Side-chain swaps in a nanobody designed against a probable nicotinate-nucleotide adenylyltransferase

The target is a probable nicotinate-nucleotide adenylyltransferase from Pseudomonadota: MSKPLGILGGTFDPIHYGHLRPAQEVLRALDLAEVRVVPAANPPHRRAPLATAVQRLRMAELAVGEFPGLRVDDREIKRGGPSYTVLTLASLREELGDRPLCLLLGLDAFEGLESWHQWQRLPELAHIVVMTRPGWSLPAAEDLPTWARGRLAPAAGDLALASAGKLYFQTVTPQDISATRIREAIARSEPVDGLLPPAVLGYLRANRIYLNREN

The starting nanobody, numbered sequentially along its chain, is: EVQLLESGGGEVQPGGSLRLSCAASGFTISFSRMSWYRQAPGKQREWVSYIRAGGETKYAESVKGRFTISRDNAKNTLYLQMSSLRAEDTAVYYCAKSISGEPPFDYDDLGLVWGQGTLVTVKP

Predicted starting complex, target first:
């Protein structure tokens, strides 16, 4: 079987080390061929992004230059319409055939999974890999919802043995970084060094993104 | 679709105990972040406690050591065990489910789905 391919979807408003470092950890821990970083065009959530889809794509492209094995995939932006994960995975499955796919989720996103558009199709299209902190405990098998029964992978290597259908919990190093913190700091002219790649910061400054014009 | 129904409120003497229940439907509680909030007369609604997927719990400082959040995954039901109750615990208690956005890693807090609430009255 080909090495699994990781999928990291997000708004990326902006992309930062809280996205990039855990993705690189998972790339290594699961022996992925690469992680595709997939910026949303029209995120199906209540708050619209402040940066445009084109700007968020450019920032992601600049950011992955620092991270071997991460590669930007612009399919959601090219597709237009609502950026539903099920559509992204279906199109990747069409492109890649039976190659194992790993949808990478933060725990917060996973906790909302059952509210997503056509979420019950997601395990049919990819493995679900949930990034957790040290100390997180796996629920007992009898506590799993029906949809998850029989899907727990006992080891990372099991993800390479099937194209889809497994649920796996991967511990990553916590990052105390959020896009909201970065946007607020830029609006207040406060430093953001070390929170995101220098190339991304340069782009933000050159294009005056997230600036508050008071003062 | 998502429905939350609280029960178990009532009158209790100071120092007493109550157990609140929240029956959930339309989603699976074991993989969700579930919370209790309360609203005292004339006050803003305030957070009391949450339980995350995998069982991590947190409590507001005012209730630590007295309240315990838990769930029964087989019954799809959230609980709040309240003990050592005080007059200031008098409030309507609400069960809540966190909503998250679809971008798989780049979660934005989109708010809460609320139950109808259950009244707890601690006599003076």
């Amino acid at each position: 079987m080909s090495k699994p391919l990781g999928i990291l979807g997000g708004t990326f408003d902006p992309i930062h080390y809280g996205h990039l470092r855990p993705a690189q950890e998972v790339l290594r821990a699961l022996d992925l061929a690469e992680v595709r970083v997939v910026p949303a065009a029209n995120p199906p959530h209540r708050r619209a992004p402040l940066a445009t889809a084109v700007q968020r794509l450019r920032m992601a492209e600049l950011a992955v230059g620092e991270f071997p094995g991460l590669r930007v995939d612009d399919r959601e932006i090219k597709r237009g319409g609502p950026s539903y994960t099920v559509l992204t995975l279906a199109s990747l499955r069409e492109e890649l055939g039976d190659r194992p796919l790993c949808l990478l989720l933060g725990l917060d996103a996973f906790e909302g999974l059952e509210s997503w558009h056509q979420w019950q199709r997601l395990p049919e299209l990819a493995h679900i890999v949930v990034m957790t902190r040290p100390g997180w405990s796996l629920p007992a098998a009898e506590d799993l919802p029906t949809w998850a029964r029989g899907r727990l992978a006992p080891a990372a290597g099991d993800l390479a043995l099937a194209s889809a259908g497994k649920l796996y919990f991967q511990t990553v190093t916590p990052q105390d970084i959020s896009a909201t913190r970065i946007r607020e700091a830029i609006a207040r002219s406060e430093p953001v060094d070390g929170l995101l790649p220098p190339a991304v910061l340069g782009y933000l400054r050159a294009n005056r993104i997230y600036l508050n014009r008071e003062n | 679709e998502v429905q939350l129904l609280e029960s178990g409120g009532g009158e209790v003497q100071p120092g007493g105990s109550l157990r609140l229940s929240c029956a959930a439907s339309g989603f699976t509680i074991s993989f969700s972040r579930m919370s209790w909030y309360r609203q005292a007369p004339g006050k803003q609604r305030e957070w009391v406690s949450y339980i995350r997927a995998g069982g991590e719990t947190k409590y507001a400082e005012s209730v630590k050591g007295r309240f315990t959040i838990s769930r029964d995954n087989a019954k799809n039901t959230l609980y709040l065990q309240m003990s050592s109750l005080r007059a200031e615990d008098t409030a309507v208690y609400y069960c809540a489910k966190s909503i998250s956005g679809e971008p798989p890693f780049d979660y934005d807090d989109l708010g809460l789905v609320w139950g109808q609430g259950t009244l707890v009255t601690v006599k003076p």

All structures and binding effects described here are computed estimates that experiments would have to confirm.

The binder with Y107→D in CDR3 should bind the target more avidly than the starting design. The tyrosine rests against target D108, whereas the aspartate finds no steady partner in this model. No new contact explains the gain, although removing a bulky ring may let the loop settle more comfortably. This mutant becomes the working design.

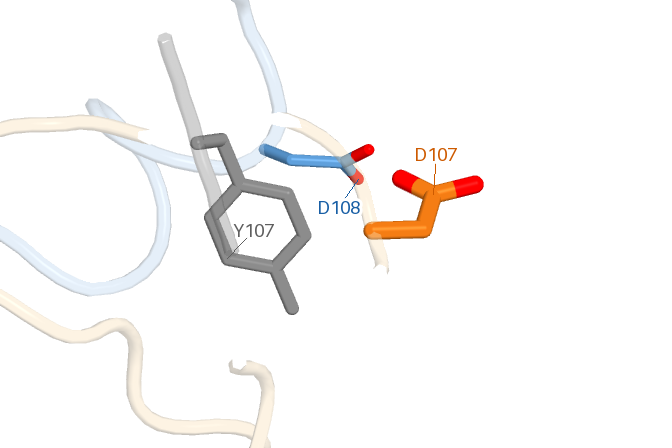
Y107→D near target D108, with the old binder laid onto the new pose and the old side chain in gray, the new one in orange and target residues in blue. These views use one predicted model apiece and draw its polar contacts as dashes; a bond that most other predictions lack is treated as absent in the text.

The swap A53→K is made in CDR2, and the predicted outcome for binding is a steep decline. The alanine lies against target E111, and its backbone hydrogen-bonds to target E111 and W136. The mutant cannot be placed reliably on the target, so its contacts are unknown. Lysine could in principle pair with the nearby acids, but it is probably too long for a spot where the backbone approaches so closely. Alanine stays.

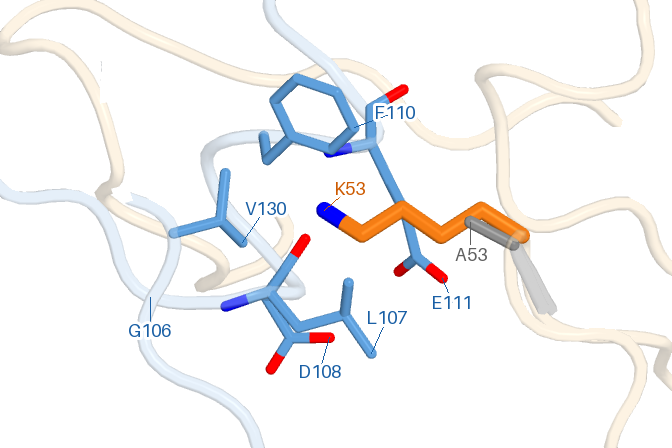
A53→K, with the mutant laid onto the earlier design's pose, among target L107, D108, F110 and E111.

If E102→D is engineered into CDR3, the target is expected to find the binder a tighter partner. The aspartate keeps the glutamate's packing against target Y84 and W116 and its hydrogen bonds to target T85, while giving up contact with target P44 and, in this model, H117. Nearby, binder P103 trades target P43 for S83, and binder P104 gains a backbone-to-backbone hydrogen bond with target T11. Shortening the acid by one methylene appears to seat the neighboring prolines better. The swap is carried forward.

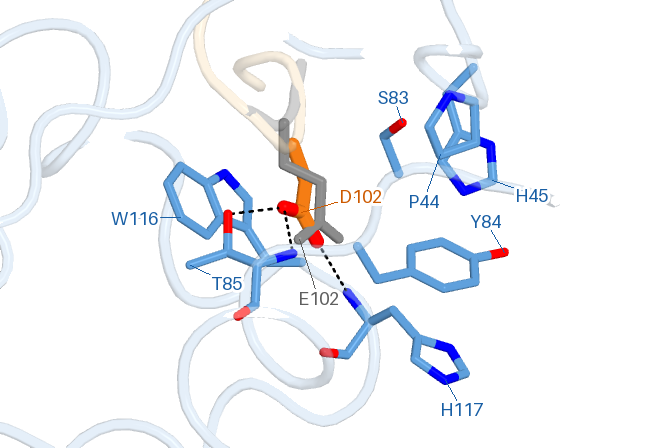
E102→D with target P44, S83, Y84, T85, W116 and H117.

With S100→E in CDR3, the binder should hold the target far less avidly than the working design does. The serine hydrogen-bonds to target W116 and to the backbone of target A109. The glutamate loses the bond to A109, reaches W116 through its own backbone and presses against target D108. A small hydroxyl probably suits this site because a larger acid both crowds it and meets a like charge. The swap is dropped.

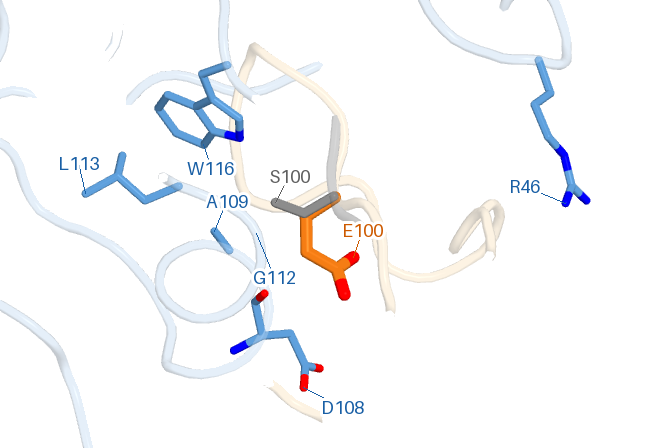
S100→E with target D108, A109, G112 and W116.

The next swap is I99→V in CDR3, and the computed outcome is essentially no change in binding. The isoleucine leans on target S115, while the shorter valine only grazes target G112 and S115. Small shifts follow elsewhere, including a new salt bridge from binder D109 to target R47. The lost packing seems either minor or compensated, and the working design keeps isoleucine.

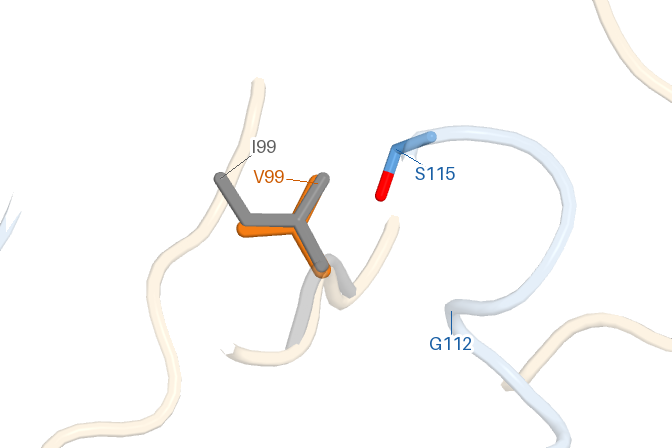
I99→V beside target G112 and S115.

If S98→R is introduced into CDR3, the target is predicted to find the binder a looser partner. The serine makes only glancing contact with target E111 and G112, whereas the arginine lies along E111 and forms a salt bridge with target D108. These contacts look favorable and do not explain the decline. One possibility is that binder R33 and R52 already serve this acidic patch, leaving another arginine crowded among like charges. Serine is retained.

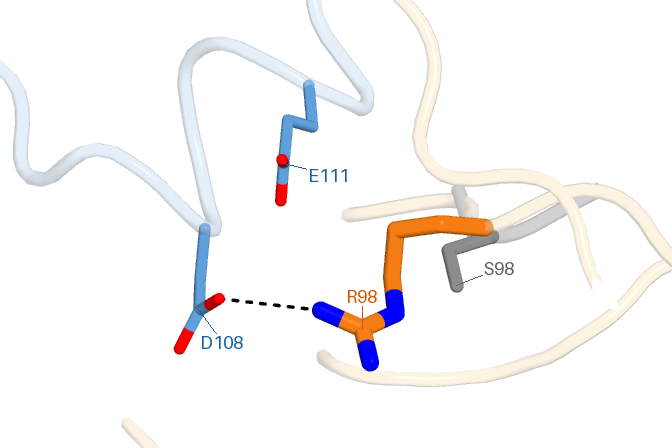
S98→R beside target D108 and E111.

The mutant carrying G54→Y in CDR2 should bind much less avidly than the working design. The glycine sits just within reach of target W136, S137 and P139. The tyrosine does pack against W136, but binder A53 loses its backbone hydrogen bond to that residue, binder S30 loses its bond to the backbone of target D143, and binder F31 parts from target L167. The ring likely wedges CDR2 and CDR1 out of position, and the swap is discarded.

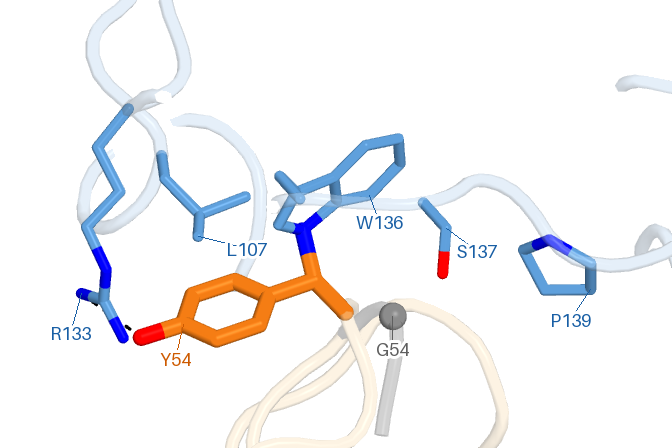
G54→Y with target R133, W136, S137 and P139.

Making the swap P103→G in CDR3 brings a predicted decline in binding. The proline nestles against target G9, G10, A40 and S83, while the glycine merely brushes target A109 and W116. Binder P104 finds new packing but loses its backbone hydrogen bond with target T11. Proline probably contributes by both filling this recess and stiffening the loop, neither of which glycine can do, and it remains in place.

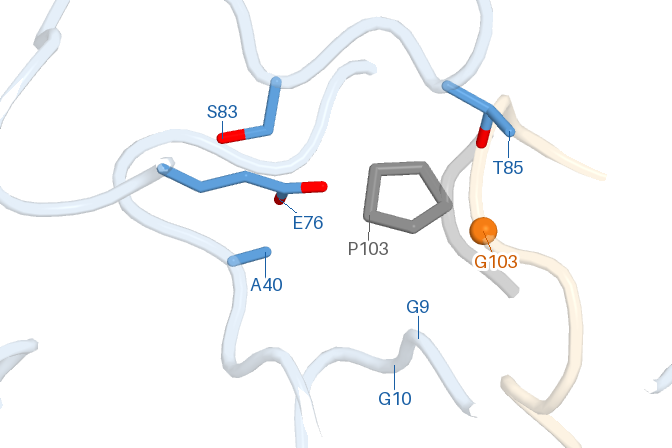
P103→G with target G9, G10, A40 and S83.

With F31→I built into CDR1, the target should find the binder a tighter partner. The phenylalanine contacts a hydrophobic patch formed by target F110, P139, L144, P145, W147, A148 and L167, of which the isoleucine keeps F110, P145 and W147. Binder S30 now packs against target D143, and binder R52 no longer sits close to the like charge of target R133. A more compact hydrophobic side chain may let the surrounding loops fit better despite covering less surface. The swap joins the working design.

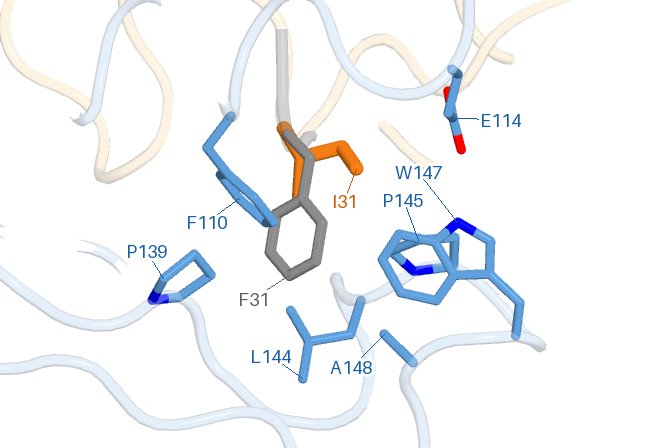
F31→I with target F110, P139, L144, P145, W147 and A148.

The binder with D106→E in CDR3 should bind about as avidly as the working design. Both acids lie against target H16 and H19 and hydrogen-bond to H16 and to the backbone of target A179. The glutamate lacks the bond to H19 and shifts its packing from A179 to target S178. This histidine-lined site appears to accept an acid of either length, and aspartate is kept.

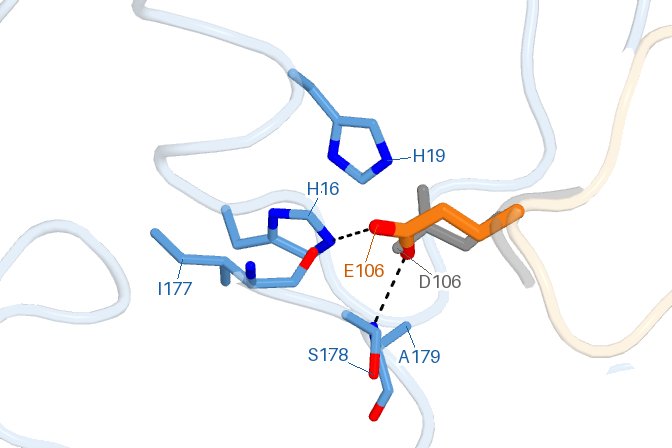
D106→E with target H16, H19, S178 and A179.

The binder next receives F105→T in CDR3, and the modelled outcome is no appreciable change. The phenylalanine rests on target T11 and P43, whereas the threonine scarcely reaches T11. Binder D107 gains a salt bridge with target R183, while binder D106 and D108 lose hydrogen bonds to target H19 and T180, respectively. The ring seems dispensable in this pose, but with no advantage to removing it, phenylalanine stays.

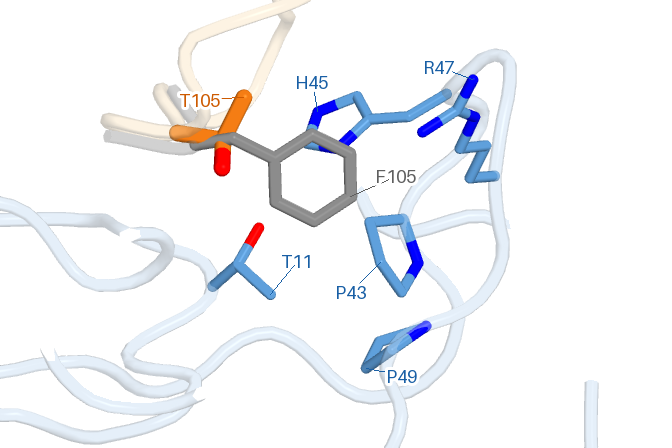
F105→T with target T11, P43, H45, R47 and P49.

If I31→N is engineered into CDR1, the target is expected to find the binder a far looser partner. The isoleucine sits against target F110, P145 and W147, but no dependable pose emerges for the mutant, so the explanation is tentative. Asparagine is of roughly similar size, and its amide would shed water with few hydrogen-bond partners in return, which suggests that this position needs a nonpolar side chain. Isoleucine is retained.

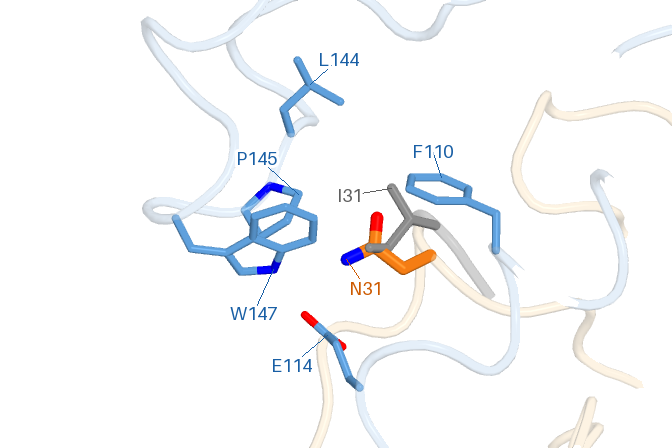
I31→N, with the mutant laid onto the earlier design's pose, near target F110, L144, P145 and W147.

A binder bearing T28→V in CDR1 should bind less avidly than the working design. The threonine hydrogen-bonds to target E114 through both its side chain and its backbone, and it touches target P145. Valine has nearly the same shape but keeps only the contact with P145. The hydroxyl therefore seems to secure this part of the loop to the target's acid, and the swap is not kept.

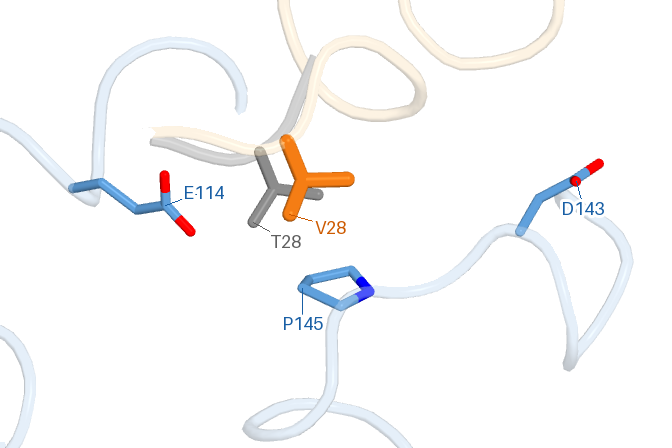
T28→V with target E114, D143 and P145.

When R33→S is made in CDR1, the computed outcome for binding is a decline. Both residues contact target E111, but only the arginine forms a salt bridge with target D108. Farther away, binder P104 also loses its backbone hydrogen bond with target T11. The simplest reading is that this acidic helix favors a long, positively charged side chain here. Arginine remains.

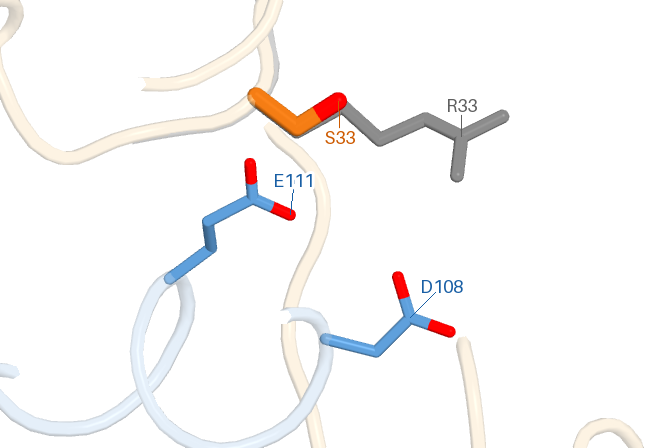
R33→S beside target D108 and E111.

If G101→D is placed in CDR3, the target should find the binder an essentially unchanged partner. The glycine's backbone hydrogen bond to target W116 gives way to packing of the aspartate against target H45. Binder D108 gains a hydrogen bond to target S178 and loses its salt bridge with target R183. These exchanges appear to cancel, and the working design keeps glycine.

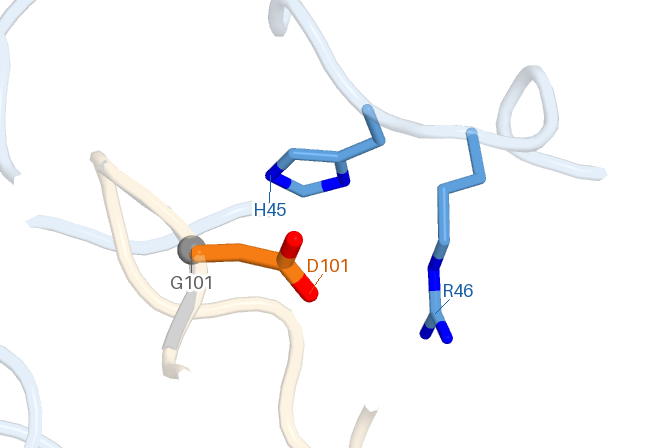
G101→D beside target H45 and R46.

The mutant with F105→I in CDR3 is predicted to bind about as avidly as the working design. The isoleucine leans on target H45 in place of the ring's contacts with target T11 and P43. Together with the threonine result, this suggests that the position depends little on any particular packing. The swap is not adopted.

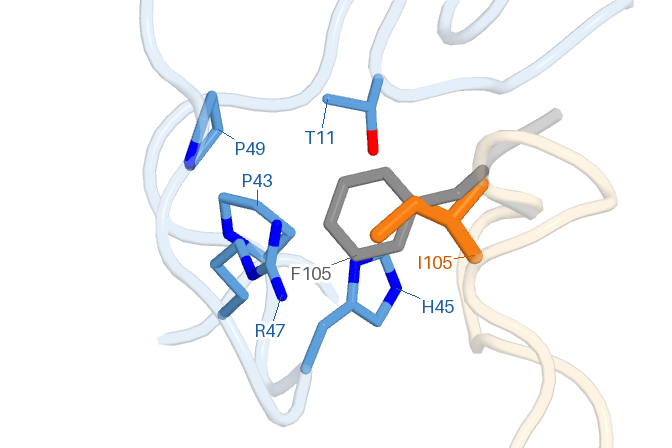
F105→I with target T11, P43, H45, R47 and P49.

The swap E56→D is made in CDR2, and the predicted outcome is no real change in binding. Either acid forms a salt bridge with target R133, whose long, flexible side chain can presumably accommodate the difference in reach. Glutamate stays in the working design.

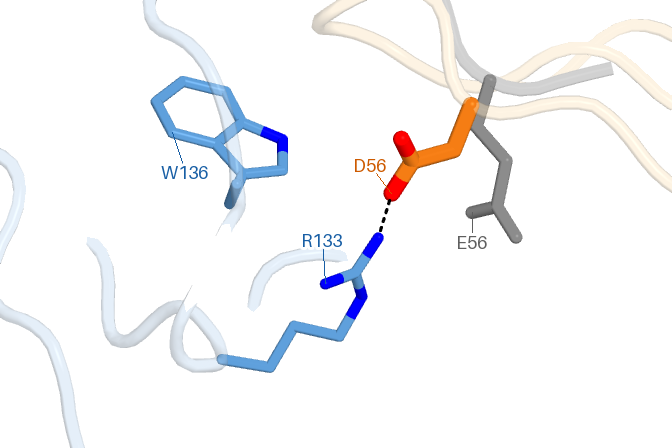
E56→D beside target R133 and W136.

The best design overall carries F31→I + E102→D + Y107→D. It is predicted to bind far better than the starting nanobody, and its interface is modelled with confidence.

Its sequence is: EVQLLESGGGEVQPGGSLRLSCAASGFTISISRMSWYRQAPGKQREWVSYIRAGGETKYAESVKGRFTISRDNAKNTLYLQMSSLRAEDTAVYYCAKSISGDPPFDDDDLGLVWGQGTLVTVKP

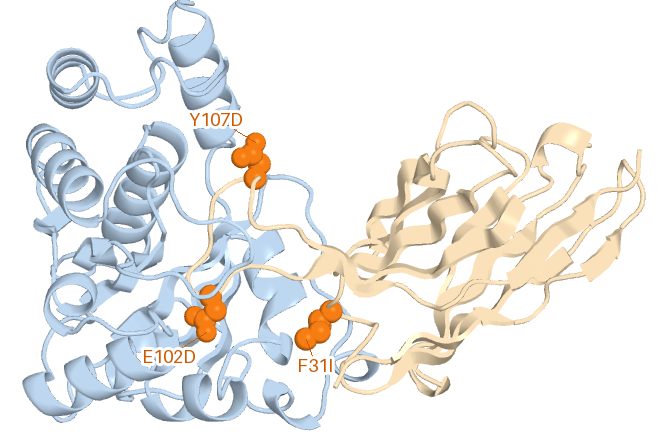
The whole final complex, with the target in pale blue, the binder in pale orange and the side chains from F31→I + E102→D + Y107→D as orange spheres.

In CDR1 and CDR2, the predictions favor a compact hydrophobic side chain at binder position 31, facing target F110, P145 and W147, and a hydroxyl at position 28 for target E114. Binder R33 and R52 supply positive charge to target D108 and E111, although only R33 is tested by a swap, and either acid at binder position 56 can pair with target R133. Binder positions 53 and 54 lie close to the target and are best kept small.

In CDR3, the predictions favor serine at position 100 for target A109 and W116, the shorter acid at 102 for target T85, and proline at 103 against target G9 and G10. Aspartate is preferred to tyrosine at 107, where in the final model it hydrogen-bonds to target S178 and T180. It belongs to an acidic run, binder D106 to D108, that also engages target H16, H19 and R183. Binder positions 99, 101 and 105 tolerate the swaps tried, and 106 accepts either acid. The changes to avoid in the binder are bulk at 53 or 54, a large acid at 100, an extra arginine at 98, glycine at 103, a polar residue at 31, and loss of the hydroxyl at 28 or the positive charge at 33.